Researcher: The target is a Zn-ribbon domain-containing OB-fold protein from Sphingomonas daechungensis, and the binder is a nanobody.

Target sequence: MGPEQQWREALGRGEFRLQRAIASGRVFFPPRVAEPGTGDRDWEWVSASGEGVVHSVTVVNPRPPEDAYAVVLVDLAEEVRVMSNVVGVAPNQIHIGMPVRATIRGRGTNAILLFEPA

Starting design: QVQLVESGGGLVQAGASLRLSCAASGSLSSVLILGVGWYRQAPGKQRELVAAINSFGDKANYADSVKGRFTISRDRAKNMVYLQMNSLKPEDTAVYYCNFRFFGDGKVYESWGQGTQVTVSS

Folding the sequences together gives this model.
């Protein structure tokens, strides 16, 4: 079972995990077999704090009748960047620098990582 | 970069059921999947939306002509989307296409499958 599937199974249990290279101590995301830049395959799963700040916002206009929504890049406290969505506010209320907190919607195979205002 | 393959079509009699599947593959780790849907196109007609699930997975929308008979679902872990089609009618005869919308490299993209034929005989 590869890192992507392991990550998704943990998410399905309500657990947001990140990888940390043992030698460098660097956290990385998305799930990979080896640390980016070094190729180090000696890493461990760690629990993510879930705390972050919006780095970028792109508003997407889906097909009617869906409401517009925002795609964000979130800089996590662990110094990794995650692409996701912010829920619980209108898209025009989302701004660069906004504090956000990870939330997991659903369980099992359809769990999804999202963010909400902190 | 993301490829979609539909399956599960066929020839059936009115009143029967079919389950369509759509498998997504390719460069999935670098994109955010925004939404998924099923469309259909009958000969001489425009492609029309049949069912869609929004990006958050909490809302499904259906064409009026299929409401109550068709159910869209997905399995995010397997990158699959399904269309359960019950109580099929001759009017449901069409090529069915799945559609994924993604965000990657700062842009929204769409992918379409090649389609699967559904034929419902009276």
């Amino acid at each position: 079972m590869g890192p992507e599937q392991q990550w998704r199974e943990a998410l399905g249990r309500g657990e947001f995990r990140l990888q940390r290279a043992i030698a460098s101590g660097r956290v990385f995301f998305p799930p990979r077999v080896a640390e980016p830049g070094t190729g180090d395959r000696d890493w461990e799963w760690v629990s993510a704090s879930g705390e972050g700040v919006v780095h970028s916002v792109t508003v997407v206009n889906p097909r009617p009748p869906e409401d517009a929504y925002a795609v964000v890049l979130v800089d996590l406290a662990e110094e990794v960047r995650v692409m996701s969505n912010v829920v619980g506010v209108a898209p025009n209320q989302i701004h660069i620098g906004m504090p956000v907190r990870a939330t997991i919607r659903g369980r099992g195979t359809n769990a999804i990582l999202l963010f909400e205002p902190a | 970069q993301v490829q979609l393959v539909e399956s599960g079509g066929g020839l059936v009699q009115a009143g029967a059921s079919l389950r369509l599947s759509c498998a997504a593959s390719g460069s999935l780790s670098s994109v955010l999947i925004l939404g998924v849907g099923w469309y259909r196109q009958a000969p001489g007609k425009q492609r029309e939306l049949v069912a869609a699930i929004n990006s958050f997975g909490d809302k499904a929308n259906y064409a009026d002509s299929v409401k109550g008979r068709f159910t869209i679902s997905r399995d995010r872990a397997k990158n699959m989307v399904y269309l359960q089609m019950n109580s099929l009618k001759p009017e449901d005869t069409a090529v069915y296409y799945c559609n994924f919308r993604f965000f990657g490299d700062g842009k929204v993209y769409e992918s379409w499958g090649q389609g699967t034929q559904v034929t419902v005989s009276s």

How does this design sit?

Modeller: The structures and binding changes all come from computation, not measurement. Numbering is sequential along each chain, without an antibody scheme.

From CDR1, Leu32 rests on target Val71, Met83 and Ser84, and Leu34 on target Tyr69. From CDR2, Asn54 meets target Glu66, and Phe56 covers target Tyr69, Asn85, Val87 and Leu114. CDR3 places Phe103 against target Thr58, Val71 and Met83. Framework residues 74 to 77 run alongside target Thr109 and Asn110, forming backbone hydrogen bonds.

Researcher: Summarise the binding consequence of mutating the binder's leucine 32 to arginine and glycine 57 to serine.

Modeller: Enhanced binding is predicted, and this becomes the baseline. Arg32 gives up target Val71 but stays against Met83 and Ser84, adding a hydrogen bond to Asn85. Ser57 grazes target Arg105, where glycine had no stable contact. Arginine's long stem and polar tip may suit this mixed surface, but either mutation could supply the gain.

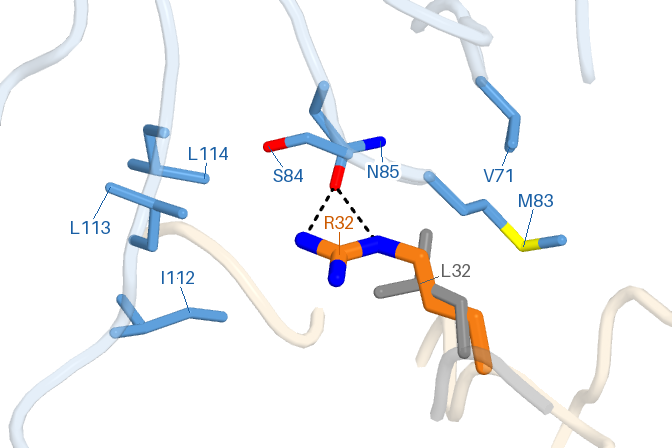
Leucine 32 to arginine, with the old side chain gray, the new one orange and target residues, including Met83, Ser84 and Asn85, blue. The close-ups each come from a single predicted structure, whose polar contacts are dashed; the text goes by what most predictions agree on, which may be fewer bonds.

Researcher: Estimate whether phenylalanine 103 to tryptophan improves, impairs or maintains binding.

Modeller: It likely improves predicted binding, and is carried forward. The larger ring meets the same target residues, Thr58, Val71 and Met83, perhaps covering them more fully. Binder Leu34 and Phe56 also reach target Met83, although binder Arg32 loses its hydrogen bond to target Asn85.

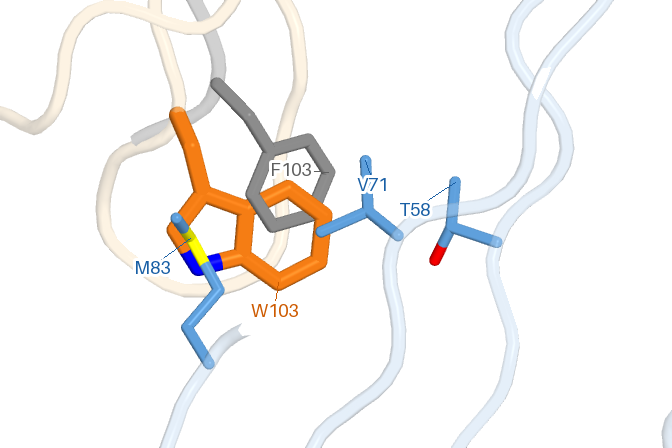
Phenylalanine 103 to tryptophan, beside target Thr58, Val71 and Met83.

Researcher: Does phenylalanine 56 to valine confer improved recognition of the target?

Modeller: Yes, predicted recognition improves greatly, giving a new baseline. Phenylalanine spanned target Tyr69, Val71, Met83, Ser84, Asn85 and Leu114. Valine keeps Tyr69 and Asn85, with a backbone hydrogen bond to target Arg105. The nanobody shifts, and its Arg32 hydrogen-bonds to target Ser84 and Asn85. The bulky ring may have prevented a better fit.

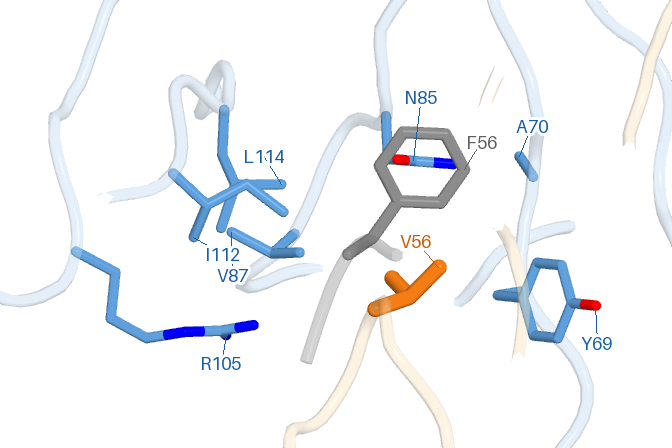
Phenylalanine 56 to valine, near target Tyr69, Asn85 and Arg105.

Researcher: What is the consequence of serine 29 to phenylalanine?

Modeller: Predicted binding is essentially unaltered, so the baseline keeps serine. Serine had no lasting contact, while the ring lies against target Glu4, Trp7, Arg8, Pro30 and Pro31. The contacts do not explain why this brings no gain.

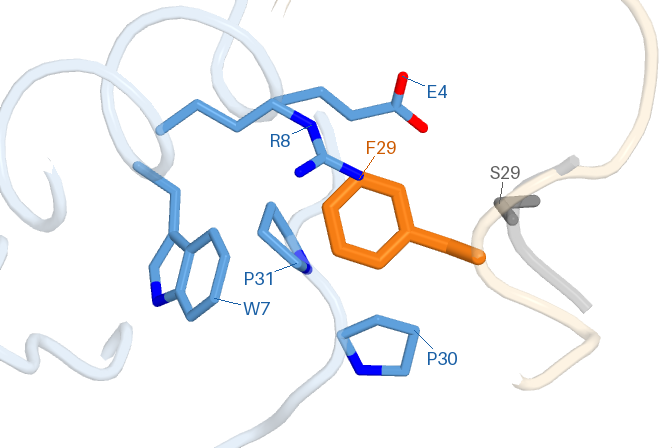
Serine 29 to phenylalanine, with target Glu4, Trp7, Arg8, Pro30 and Pro31.

Researcher: Estimate the effect of glycine 35 to serine.

Modeller: It is expected to impair binding, so glycine stays. Serine brushes target Glu66 and Tyr69, where glycine had no steady partner, but binder Leu34 leaves target Val71 and binder Lys59 loses its salt bridge to target Asp67. Even a small side chain here may displace its neighbours.

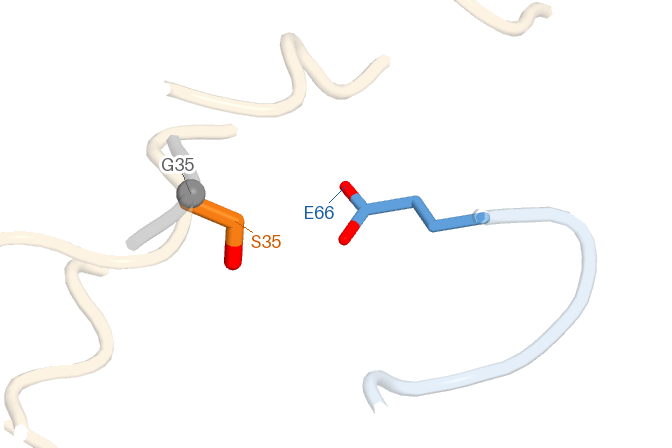
Glycine 35 to serine, beside target Glu66.

Researcher: Does arginine 101 to isoleucine improve recognition?

Modeller: No, predicted recognition worsens sharply. Arginine forms a salt bridge with target Glu66 and a hydrogen bond to target Tyr69, and isoleucine's side chain can make neither. That is a plausible cause, though the variant cannot be placed reliably on the target.

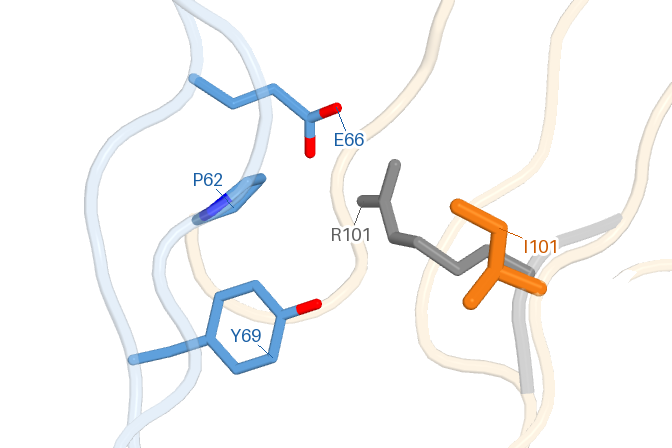
Arginine 101 to isoleucine, laid onto the earlier design's pose, with target Pro62, Glu66 and Tyr69.

Researcher: Summarise the step from serine 57 to aspartate.

Modeller: Greatly reduced binding is predicted. Serine lightly touched target Arg105, yet aspartate finds no stable partner despite its complementary charge. The pose moves, breaking the salt bridges from binder Asp58 and Lys59 to target Arg105 and Asp67, respectively. Adjacent acids may unsettle this binder loop.

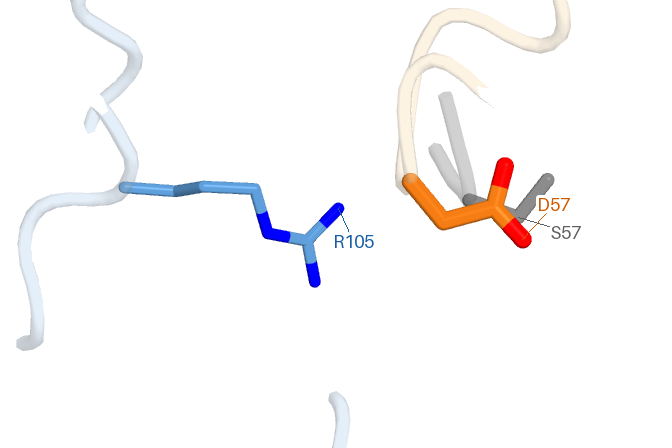
Serine 57 to aspartate, beside target Arg105.

Researcher: Would leucine 34 to isoleucine, with arginine 32 to lysine, improve, impair or maintain binding?

Modeller: The pair is expected to impair it severely. Lys32 retains the packing and the bond to target Asn85, but lacks arginine's bonds to target Ser84 and the Leu113 backbone. Ile34 trades target Val71 for Val60 and adds a backbone bond to Tyr69. Arginine's branched tip may matter, but the mutations are not separated.

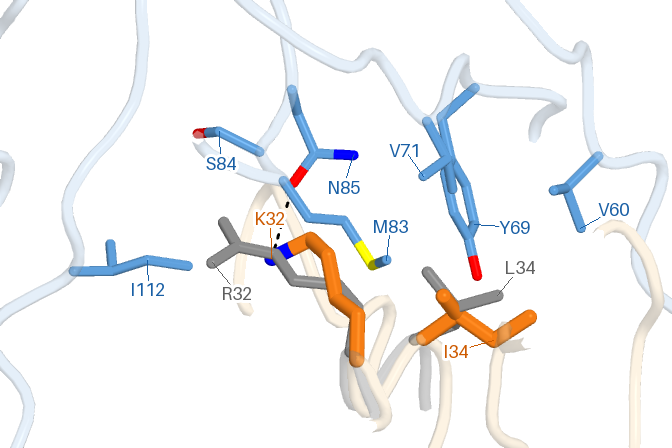
Arginine 32 to lysine and leucine 34 to isoleucine, near target Val60, Tyr69, Ser84 and Asn85.

Researcher: Do lysine 59 to tyrosine, tryptophan 103 to methionine and valine 108 to tryptophan together improve recognition?

Modeller: No, modelled recognition is far worse. Met103 and Trp108 keep their predecessors' partners, the latter target Val60. Neutral Tyr59 loses the salt bridge to target Asp67, and binder Arg101 loses its bond to target Tyr69. These polar losses may contribute, though no single mutation can be blamed.

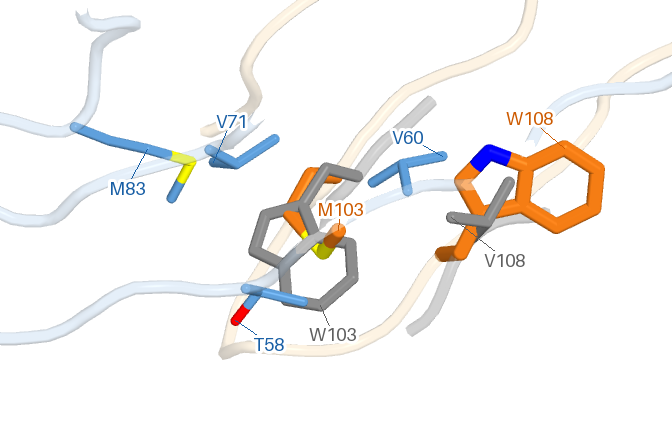
Tryptophan 103 to methionine and valine 108 to tryptophan, with target Thr58, Val60, Val71 and Met83.

Researcher: What follows from serine 55 to glycine?

Modeller: Reduced binding is predicted. Serine skims target Arg105 and Ile112, whereas glycine skims only Ile112, and binder Asn54 stops resting on target Glu66. Glycine's flexibility may loosen CDR2.

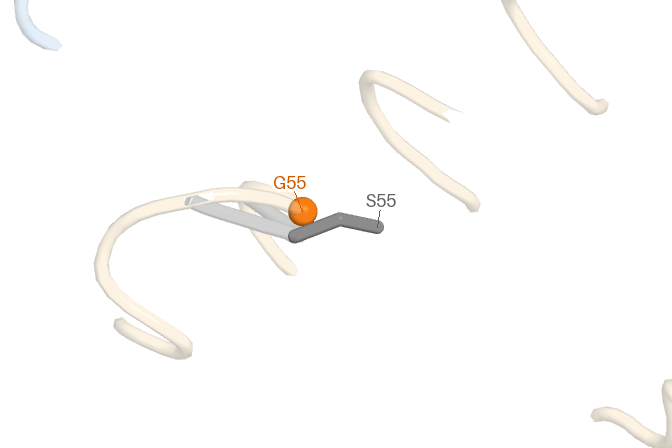
Serine 55 to glycine, with no target residue near enough to draw.

Researcher: Estimate the combined effect of valine 31 to alanine, leucine 34 to isoleucine and lysine 59 to arginine.

Modeller: They likely impair binding, by a large computed margin. Locally, little changes: Ala31 still grazes target Met83, Ile34 keeps target Tyr69 and Val71 and adds a backbone bond, and Arg59 still pairs with target Asp67. However, binder Arg32, Asn54 and Asp58 lose polar links to target Ser84, Glu66 and Arg105, respectively. Conservative mutations can apparently disturb the wider network.

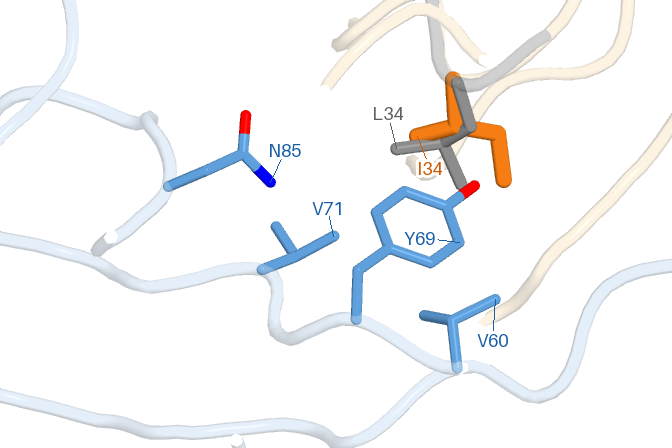
Leucine 34 to isoleucine, with target Val60, Tyr69, Val71 and Asn85.

Researcher: Does leucine 34 to proline, with asparagine 54 to aspartate, improve recognition?

Modeller: No, predicted recognition falls steeply. Pro34 loses target Tyr69 and Val71. Asp54 gives up asparagine's hydrogen bond to target Glu66 and sits near target Asp67, where like charges probably repel. The nanobody shifts and makes new contacts, but its Arg32 loses the bonds to target Ser84 and Asn85. Either mutation could be responsible.

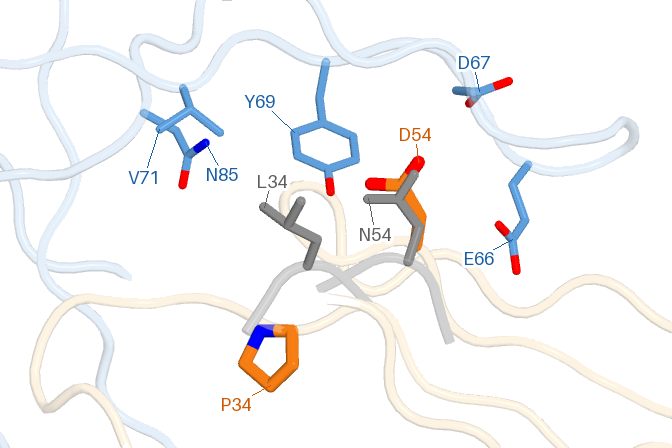
Asparagine 54 to aspartate and leucine 34 to proline, near target Glu66, Asp67, Tyr69 and Val71.

Researcher: Summarise the consequence of serine 57 to arginine.

Modeller: Much weaker binding is predicted, with no dependable pose to inspect. Replacing serine's light touch on target Arg105 with a positive charge could cause repulsion. Since aspartate also fares badly, bulk or charge of either sign may be unwelcome.

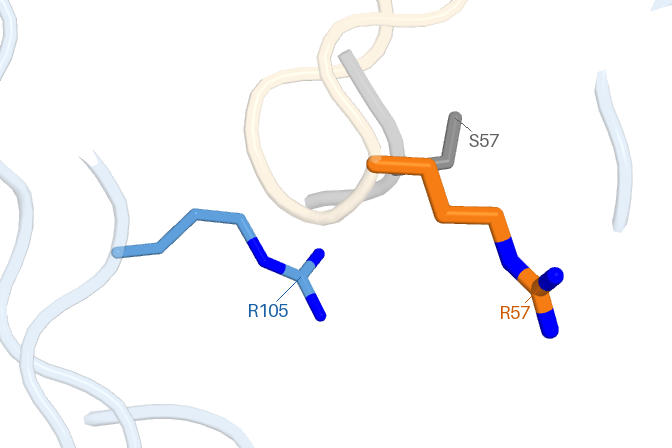
Serine 57 to arginine, beside target Arg105.

Researcher: And your estimate for serine 57 to glutamate?

Modeller: It is expected to impair binding heavily. Where serine brushed target Arg105, glutamate lies near the negative target Asp67, and binder Asp58 loses its bridge to that arginine. Together, these steps suggest that position 57 suits something small and neutral.

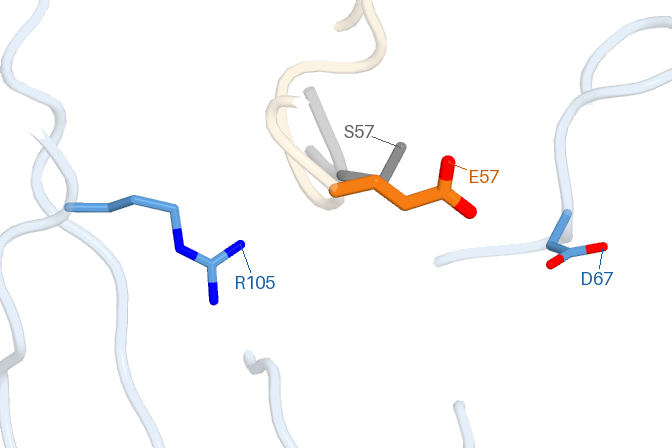
Serine 57 to glutamate, with target Asp67 and Arg105.

Researcher: Do serine 29 to phenylalanine, phenylalanine 102 to valine and tryptophan 103 to phenylalanine improve recognition?

Modeller: Yes, predicted recognition improves, and all three enter the baseline. Phe29 again covers the target patch around Trp7, Pro30 and Pro31. Position 102 has no stable contact before or after, and Phe103 keeps target Thr58, Val71 and Met83. Phe29 alone was neutral and tryptophan earlier beat phenylalanine at 103, so Val102 or the combination may matter. The contacts do not settle it.

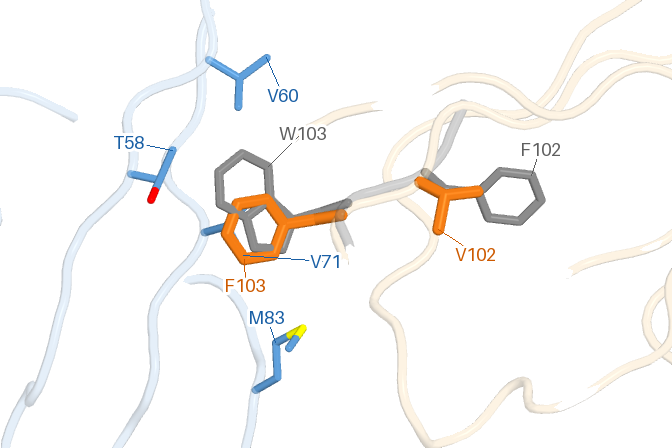
Tryptophan 103 to phenylalanine and phenylalanine 102 to valine, with target Thr58, Val60, Val71 and Met83.

Researcher: Summarise the effect of phenylalanine 29 to valine with asparagine 54 to arginine.

Modeller: Computed binding is greatly reduced. Val29 only brushes target Glu4 and Pro30, leaving most of the ring's patch. Arg54 loses asparagine's contacts with target Glu66, Asp67 and Tyr69, despite a charge that might seem to suit them. Both losses could contribute.

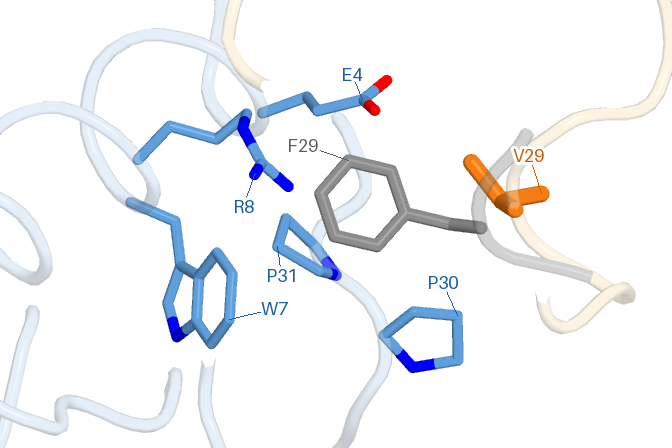
Phenylalanine 29 to valine, with target Glu4, Trp7, Arg8, Pro30 and Pro31.

Researcher: Estimate whether leucine 34 to tyrosine improves, impairs or maintains binding.

Modeller: It likely impairs predicted binding severely. Tyrosine keeps target Tyr69 but exchanges Val71 for Val60, while binder Arg32 and Asn54 lose hydrogen bonds to target Ser84 and Glu66. This isolated mutation suggests that leucine's shape fits better than a large ring.

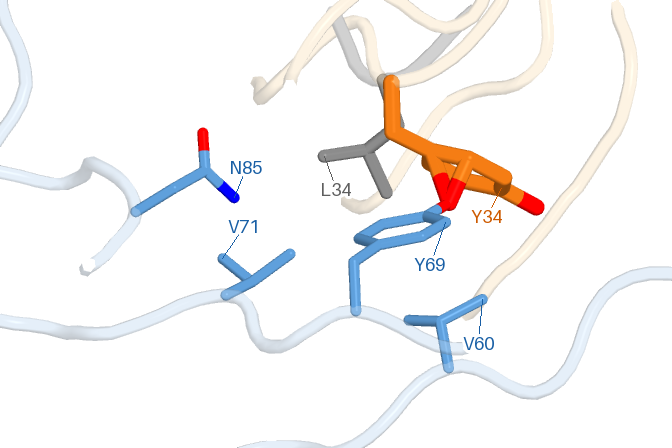
Leucine 34 to tyrosine, with target Val60, Tyr69, Val71 and Asn85.

Researcher: Does leucine 34 to tyrosine improve recognition when paired with arginine 101 to glutamate?

Modeller: No, predicted recognition is far below the baseline, and no trustworthy pose emerges. Tyr34 is already unfavorable alone, and Glu101 would replace the salt bridge to target Glu66 with a potentially repulsive pairing.

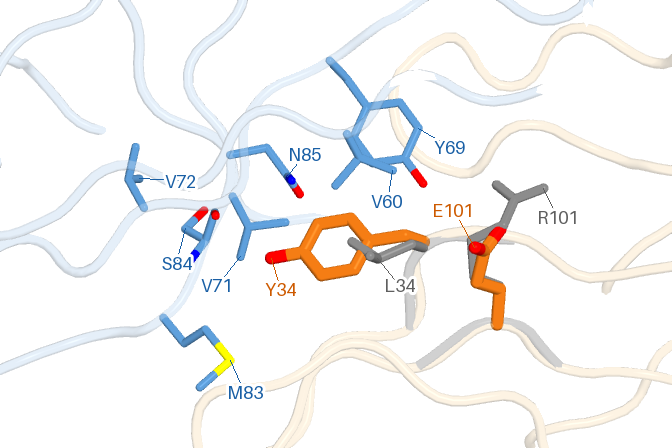
Leucine 34 to tyrosine and arginine 101 to glutamate, laid onto the earlier design's pose, near target Tyr69, Val71 and Met83.

Researcher: What is the consequence of leucine 34 to valine with valine 56 to glutamine?

Modeller: Strongly reduced binding is predicted. The shorter Val34 keeps target Tyr69 but misses Val71. Gln56 retains valine's contacts and adds target Val87, yet binder Arg32 and Arg101 lose bonds to target Ser84 and Tyr69. Lost reach at 34 or added length at 56 could be the cause.

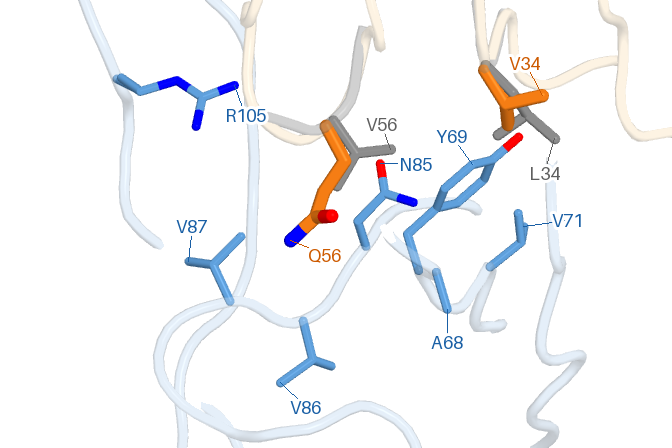
Valine 56 to glutamine and leucine 34 to valine, near target Tyr69, Val71, Asn85 and Val87.

Researcher: Which design is best overall?

Modeller: The one carrying Phe29, Arg32, Val56, Ser57 and Val102, with position 103 back at phenylalanine. Its predicted binding is far better than the starting design's, and its interface is modelled with confidence.

Final design: QVQLVESGGGLVQAGASLRLSCAASGSLFSVRILGVGWYRQAPGKQRELVAAINSVSDKANYADSVKGRFTISRDRAKNMVYLQMNSLKPEDTAVYYCNFRVFGDGKVYESWGQGTQVTVSS

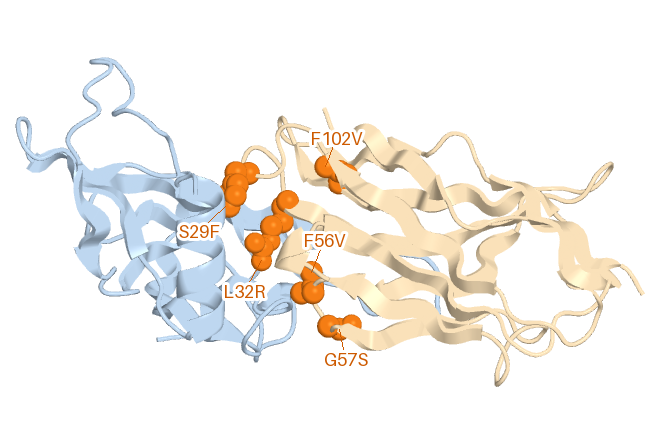
The whole final complex, with the target pale blue, the binder pale orange and side chains that differ from the start as orange spheres.

Researcher: What does this target want from a binder?

Modeller: The predictions favor a hydrophobic centre ringed by polar contacts. At the centre, they prefer leucine at binder position 34 against target Tyr69 and Val71, compact valine at 56, and an aromatic ring at 103 over target Thr58, Val71 and Met83. Binder Phe29 covers the patch around target Trp7, though it gives no gain alone.

Around that centre, they favor binder Arg32 bonding to target Ser84, Asn85 and Leu113, and binder Asn54 bonding to target Glu66. Binder Arg101, Lys59 and Asp58 pair with target Glu66, Asp67 and Arg105, respectively. Framework residues 74 to 77 hold target Thr109 and Asn110, largely through backbone bonds, but their side-chain preferences are untested.

The predictions argue against removing binder Arg101, putting a charge at 57, placing a large ring at 34 or 56, or introducing serine at 35 or glycine at 55. They often favor keeping the surrounding hydrogen bonds and salt bridges over adding a local contact.